# Mutations in an antibody Fv against a bacterial DsrE family protein

The target was a bacterial DsrE family protein: MNKKCLHILWVNDNPVTAENMVFMYATNSLLKGWWEEVHLILWGATVKLICEDVKLQGLLKKFHDAGGHVSACRKCAENLGVFEQIEKLEGVDEVFYIGEAFTKILKDDEKLITI

The starting Fv, with VH and VL each numbered sequentially, was: VH: QVQLVQSGAEVKKPGASVKVSCKASGYTFTSHSINWMRQAPGQGLEWMGWIIPNKGITTYADKFQGRVTFTLDTSISTAYMELSRLRSDDTAVYYCARLKLGLFGRFLLYWGQGTLVTVSS VL: DVVMTQSPLSLPVTLGQPASISCRSSQSPVKNRYSNNIHWYLQKPGQSPQLLIYLISNRASGVPDRFSGSGSGTDFTLKISRVEAEDVGVYYCMQAFQEPFTFGQGTKLEIK

This is the structural model for those sequences.
Amino acid sequence: MNKKCLHILWVNDNPVTAENMVFMYATNSLLKGWWEEVHLILWGATVKLICEDVKLQGLLKKFHDAGGHVSACRKCAENLGVFEQIEKLEGVDEVFYIGEAFTKILKDDEKLITI
Amino acid sequence: QVQLVQSGAEVKKPGASVKVSCKASGYTFTSHSINWMRQAPGQGLEWMGWIIPNKGITTYADKFQGRVTFTLDTSISTAYMELSRLRSDDTAVYYCARLKLGLFGRFLLYWGQGTLVTVSS
Amino acid sequence: DVVMTQSPLSLPVTLGQPASISCRSSQSPVKNRYSNNIHWYLQKPGQSPQLLIYLISNRASGVPDRFSGSGSGTDFTLKISRVEAEDVGVYYCMQAFQEPFTFGQGTKLEIK
Repeated sequence: MNKKCLHILWVNDNPVTAENMVFMYATNSLLKGWWEEVHLILWGATVKLICEDVKLQGLLKKFHDAGGHVSACRKCAENLGVFEQIEKLEGVDEVFYIGEAFTKILKDDEKLITI
Repeated sequence: QVQLVQSGAEVKKPGASVKVSCKASGYTFTSHSINWMRQAPGQGLEWMGWIIPNKGITTYADKFQGRVTFTLDTSISTAYMELSRLRSDDTAVYYCARLKLGLFGRFLLYWGQGTLVTVSS
Repeated sequence: DVVMTQSPLSLPVTLGQPASISCRSSQSPVKNRYSNNIHWYLQKPGQSPQLLIYLISNRASGVPDRFSGSGSGTDFTLKISRVEAEDVGVYYCMQAFQEPFTFGQGTKLEIK
């Protein structure tokens, strides 16, 4: 599965980068069939950013509608006061304590980029 | 309230083809793959493959390669499985199921009701 | 292909007694994030399969806590602590750590 799946750890909360790289590449990768699976992982400041930026929420929905998987760090959501918001946000599949999952991605040599 | 509704039972002769439909509702159709399984009378489940929407990739189990084709009509949220050159041992209930994809897991949470295909002379 | 071998294939059980079903994979799971993808399905008479246990040990929504799953490596077990009449059906283990996905042969649970 390693050549069929891409993980994107999204930590950079610059909305220009989000629109012009993260969502542009992630969504087009699915629509054009470059990857069978794309997993977007929201960790840190991006958990709050996505709750506050309506344009990025629209891009997130488009990514999810194209078959993208979206997870978010629960601890970050709790610390930043947005857990109820992110849990209900359209296009977010899972909100959980993500450290063990991320460690497994690294130990299993999954395809991962960090932005 | 994800729901998958399949087309009705079919009776076919050997050598013919069958096309089973699976209409999805309750979610954005392009957001998840559709998997196809079959179950011969009195026997276990057999995975036939999957199709990923958005001009997505098909994967067929080797046993069915060359005889099965998965297609989609996204305008009506419907997946199709076509099996050609039917033999009597293709008699089975055919199921569609939506794959639930998590970061760790992939599993078949929502199943259609099944479509009986009977192949007899 | 990964072969999933269940035992027993037929399991008559007295109401209120425990039941155990084993499942063995012919290969160790590939080392990736799907390595724990061993699932259990129940097919009640006349119905479609329904998810019972996912990722070895997690109960699906609405599944009573008398059902539990365990295992590691190539050996996996489904247990029912006290069998009830509604538990009748055919139980399948399934691996999804590697394509093609494969099911065990099924274990038919019956009340004697």

None of these binders was made or tested; all structures and binding effects are predictions.

Mutant 1. VH Ser31Tyr replaced a CDR-H1 serine that lay against target His64 and Asp65, with a backbone hydrogen bond to the latter. The predicted outcome was a loss of affinity, and the starting Fv remained the working design. The mutant could not be placed reliably on the target, so crowding by the ring was only a possible explanation.

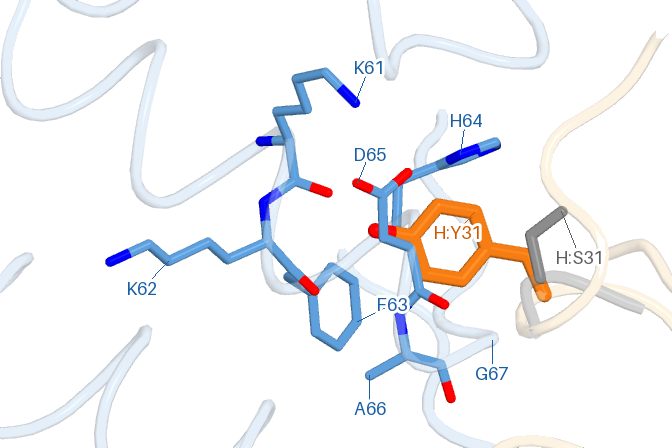
VH Ser31Tyr laid onto the earlier pose near target His64 and Asp65, with the old side chain gray, the new one orange and target residues blue. Throughout, dashed lines are the polar contacts of just the one model drawn; a bond that most other predictions lack is treated as absent in the text.

Mutant 2. VH Phe104Leu changed a CDR-H3 residue resting on target Ala101 and Lys104. When the binder took on this mutation, predicted binding improved, and it was kept. Leucine touched the same helical residues, while VH Leu103 gained contact with target Ile41. The smaller side chain may have let its neighbour settle more closely.

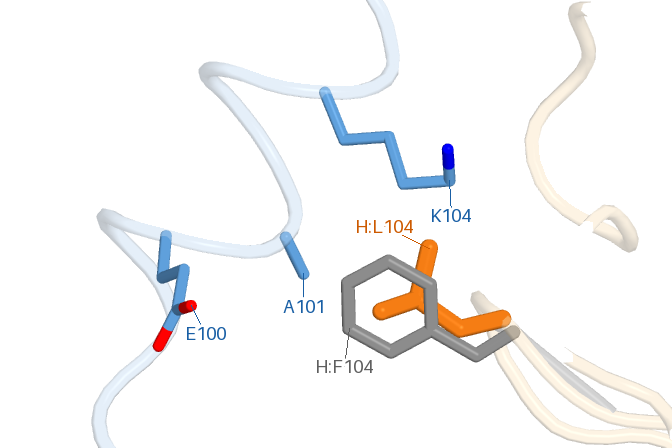
VH Phe104Leu beside target Ala101 and Lys104.

Mutant 3. VH Gly102Leu added a side chain where CDR-H3 only grazed target His39, His69 and Glu94. With it, the modelled association seemed to improve greatly, and the mutation was carried forward. Leucine packed against target Glu94, although VH Leu101 lost a backbone hydrogen bond to target His69. Extra buried surface and a less flexible loop probably outweighed that loss.

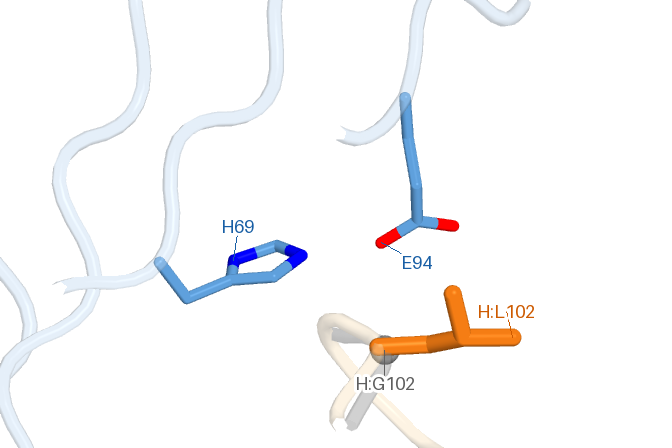
VH Gly102Leu with target His69 and Glu94.

Mutant 4. VH Asn54Val was paired with VL Arg33Ile. The CDR-H2 asparagine had touched target Leu30 and Leu31 and hydrogen-bonded to the Ala66 backbone; the CDR-L1 arginine had touched target Cys5 and formed salt bridges with Glu37 and Glu110. Predicted binding rose, and both mutations entered the working design. Valine lay against target Leu31 and Ala66, and isoleucine against target Lys104, Ile105 and Glu110, while VL Lys31 gained a salt bridge to target Asp109. Nonpolar packing may have suited these patches better than polar bonds, but neither mutation could be credited alone.

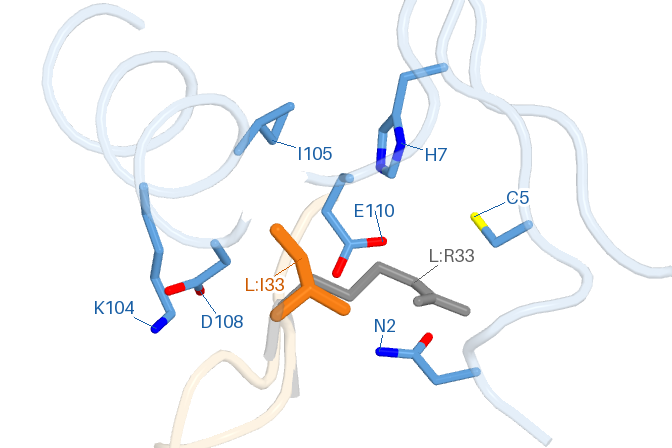
VL Arg33Ile among target Cys5, Lys104, Ile105 and Glu110.

Mutant 5. VH Lys55His and VH Leu102Val altered a CDR-H2 lysine lying on target Lys32 and Gly33, and the leucine on target Glu94. The prediction was a loss of affinity, so both were dropped. Histidine met target Leu31 and Gly33, and valine still reached Glu94. Target Glu36 lost its contact with VH Ile57 and now lay near the like-charged VL Glu99. That repulsion, or a poorer fit of the shorter valine, may have contributed.

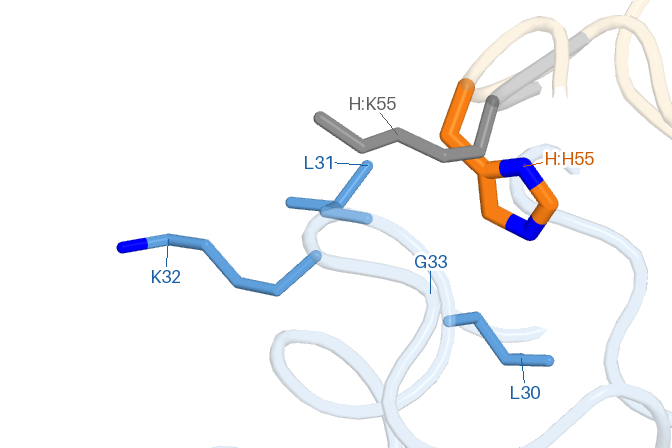
VH Lys55His near target Leu31, Lys32 and Gly33.

Mutant 6. VH Ser31Gly came with VH Leu103Met. The serine had touched target His64 and Asp65, while the CDR-H3 leucine sat among target His39, Ile41, Phe96, Ile98 and Ile105. The computed result of taking on both was a loss of binding, and neither was kept. Glycine retained the backbone hydrogen bond but lost the packing; methionine exchanged target His39 for Ala101. Either the missing serine side chain or methionine's greater flexibility could have been responsible.

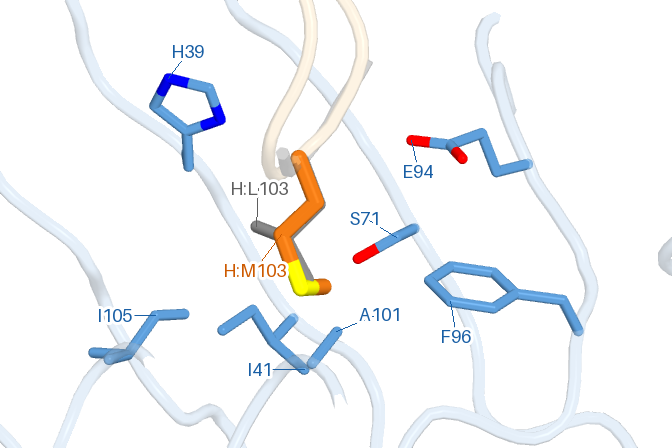
VH Leu103Met among target His39, Ile41, Phe96, Ala101 and Ile105.

Mutant 7. VL Lys31Asn and VL Asn32Ser changed adjacent CDR-L1 residues. The lysine had touched target Asp108 and paired with Asp109, and the asparagine's backbone had hydrogen-bonded to target Lys104. With both, the modelled association seemed to hold, and the working design stood. VL Ser32 and the VL Ile33 backbone formed hydrogen bonds to target Asp108, perhaps offsetting the loss of the salt bridge and of a bond from VL Ser35 to target Lys104.

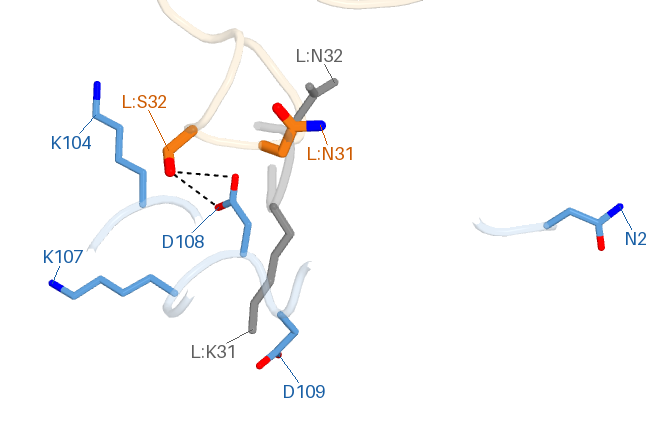
VL Lys31Asn and VL Asn32Ser beside target Lys104, Asp108 and Asp109.

Mutant 8. VH Ile52Lys put a positive charge where CDR-H2 leaned on target Glu36. Predicted binding stayed level, and isoleucine was retained. Lysine hydrogen-bonded to that glutamate's backbone without forming a salt bridge, while VH Lys55 and VH Leu101 lost contact with target Gly33 and Glu37, respectively. These changes may have cancelled out.

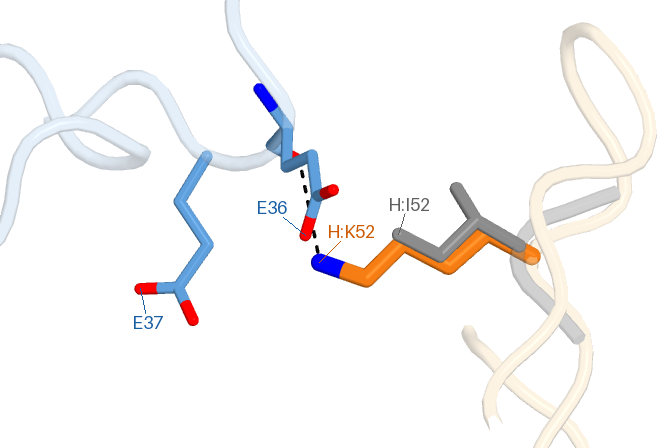
VH Ile52Lys with target Glu36 and Glu37.

Mutant 9. VL Ser35Gly removed a CDR-L1 hydroxyl that hydrogen-bonded to target Lys104. The predicted outcome was essentially unchanged affinity, and the mutation was set aside. Glycine made no lasting contact with the target, suggesting that the bond had been worth little, as is common when water can substitute.

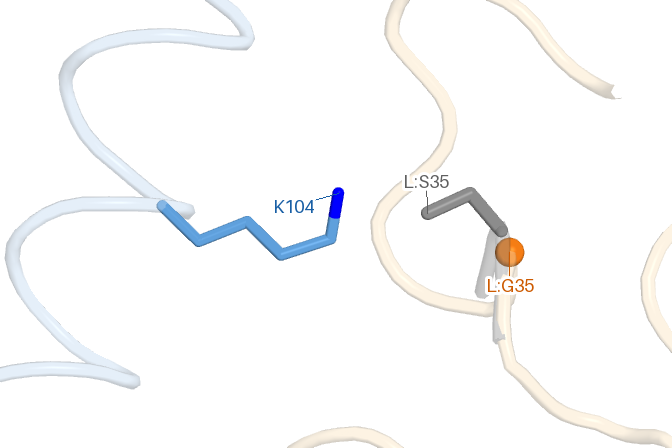
VL Ser35Gly next to target Lys104.

Mutant 10. VH Lys55Asn was combined with VL Asn32Ser, replacing the lysine on target Lys32 and Gly33 and the asparagine whose backbone bonded to target Lys104. When the binder took on the pair, computed binding improved, and both were adopted. VH Asn55 hydrogen-bonded to the target Leu30 backbone and still touched Gly33. VL Ser32 again bonded to target Asp108, and VL Lys31 moved its salt bridge from target Asp109 to Glu110. The new hydrogen bonds plausibly helped, but the serine had also appeared in the neutral mutant 7, and neither mutation was tried alone.

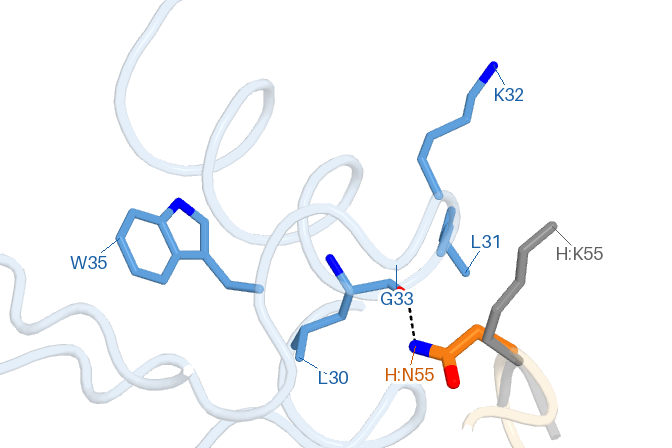
VH Lys55Asn near target Leu30, Lys32 and Gly33.

Mutant 11. VH Trp50Glu replaced a CDR-H2 ring that only brushed target Glu36. With this mutation, the modelled association appeared to hold, and tryptophan stayed. The new glutamate had no stable target contact and probably lay too far away for its charge to matter.

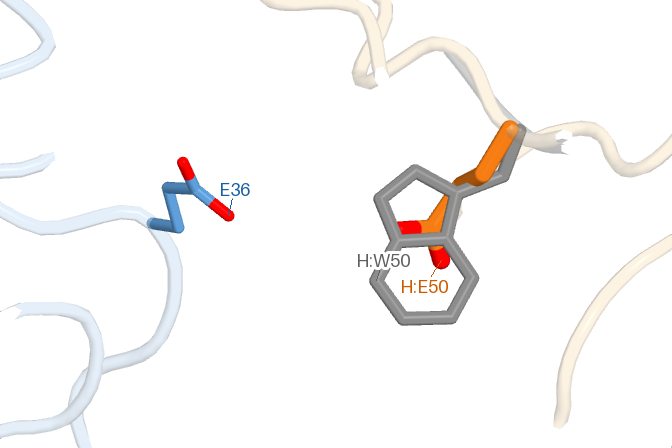
VH Trp50Glu with target Glu36.

Mutant 12. VH Ile52Gln and VL Lys31Arg changed the isoleucine on target Glu36 and the lysine that touched target Asp108 and paired with Glu110. Given both, predicted binding stayed level, and neither was adopted. Glutamine kept the packing and bonded to the target Glu36 backbone, while arginine preserved the salt bridge. VH Arg106 gained a salt bridge to target Glu37, but VH Thr28 lost its hydrogen bond to target Asp65, so the exchanges apparently balanced.

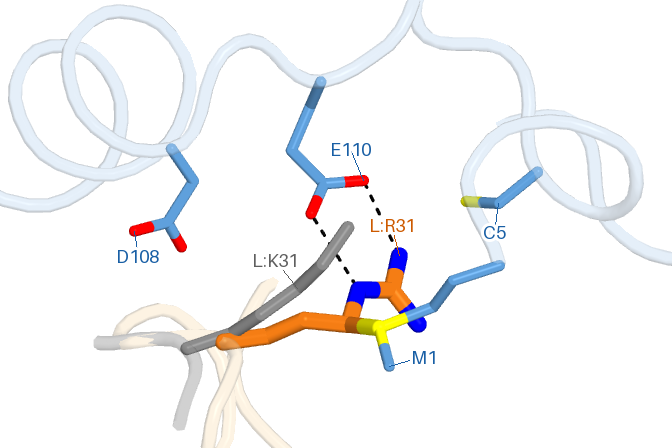
VL Lys31Arg beside target Asp108 and Glu110.

Mutant 13. VL Ile33Pro altered a residue that touched target Lys104, Ile105, Asp108 and Glu110 and hydrogen-bonded through its backbone to Asp108. The prediction was no appreciable change in affinity, and isoleucine remained. Proline, which lacks an amide hydrogen, kept only the contact with target Glu110. VH Leu104 and VL Ser32 made new contacts with target Lys104, but these did not fully explain why the losses were tolerated.

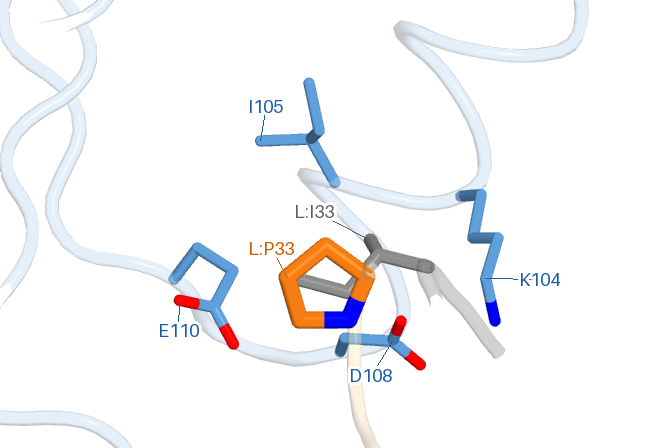
VL Ile33Pro among target Lys104, Ile105, Asp108 and Glu110.

Mutant 14. VH Leu103Tyr replaced the leucine in the pocket formed by target His39, Ile41, Phe96, Ile98 and Ile105. The computed result was a large loss of binding, and the mutation was rejected. Tyrosine reached target His7 and Ala101 but lost contact with Ile98 and a backbone hydrogen bond to His69. The ring was probably too bulky, or its hydroxyl too costly to bury, in this largely nonpolar site.

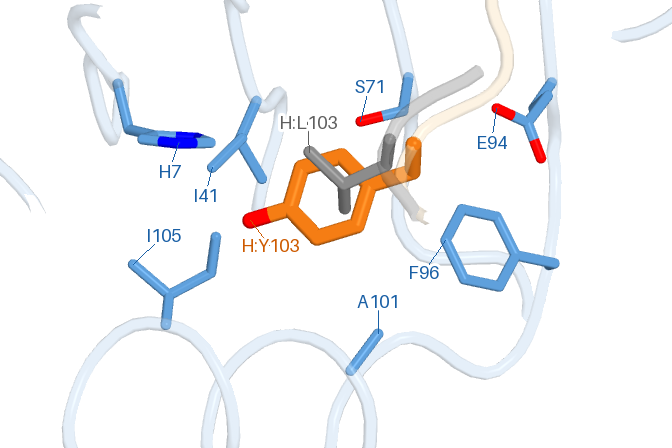
VH Leu103Tyr among target His7, Ile41, Phe96 and Ile105.

The best design was mutant 10, predicted to bind far better than the start and with a confidently modelled interface. It carried VH Asn54Val, Lys55Asn, Gly102Leu and Phe104Leu, with VL Asn32Ser and Arg33Ile.

Its sequence was: VH: QVQLVQSGAEVKKPGASVKVSCKASGYTFTSHSINWMRQAPGQGLEWMGWIIPVNGITTYADKFQGRVTFTLDTSISTAYMELSRLRSDDTAVYYCARLKLLLLGRFLLYWGQGTLVTVSS VL: DVVMTQSPLSLPVTLGQPASISCRSSQSPVKSIYSNNIHWYLQKPGQSPQLLIYLISNRASGVPDRFSGSGSGTDFTLKISRVEAEDVGVYYCMQAFQEPFTFGQGTKLEIK

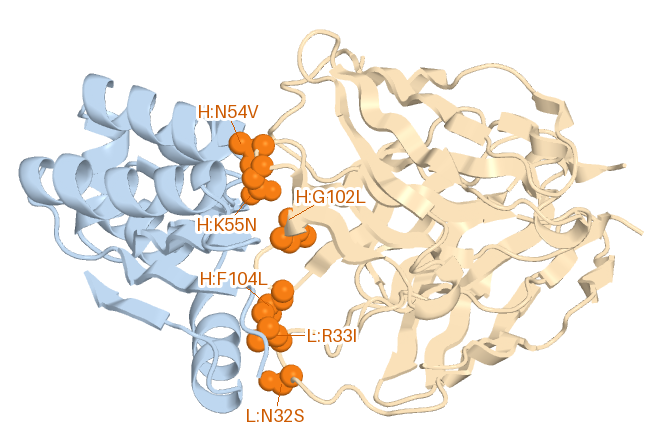
The final complex, with the target pale blue, the binder pale orange and side chains that differ from the start as orange spheres.

Against this target, the predictions favored a run of leucines at VH 101 to 104, with VH Leu103 in the pocket around target Ile41, Phe96 and Ile105. The clearest single gains came from leucine at VH 102, against target Glu94, and at VH 104, against target Ala101. On evidence from paired mutations, they also favored aliphatic residues at VH 54 and VL 33, and small hydrogen-bonding residues at VH 55 and VL 32, facing the target Leu30 backbone and Asp108. Serine at VH 31, on target Asp65, was worth keeping, whereas VH 50, VH 52, VL 31 and VL 35 tolerated the substitutions tried, and VL 33 accepted proline. The predictions argued most strongly against tyrosine at VH 103, and also against tyrosine at VH 31 and the VH pairs Lys55His with Leu102Val and Ser31Gly with Leu103Met.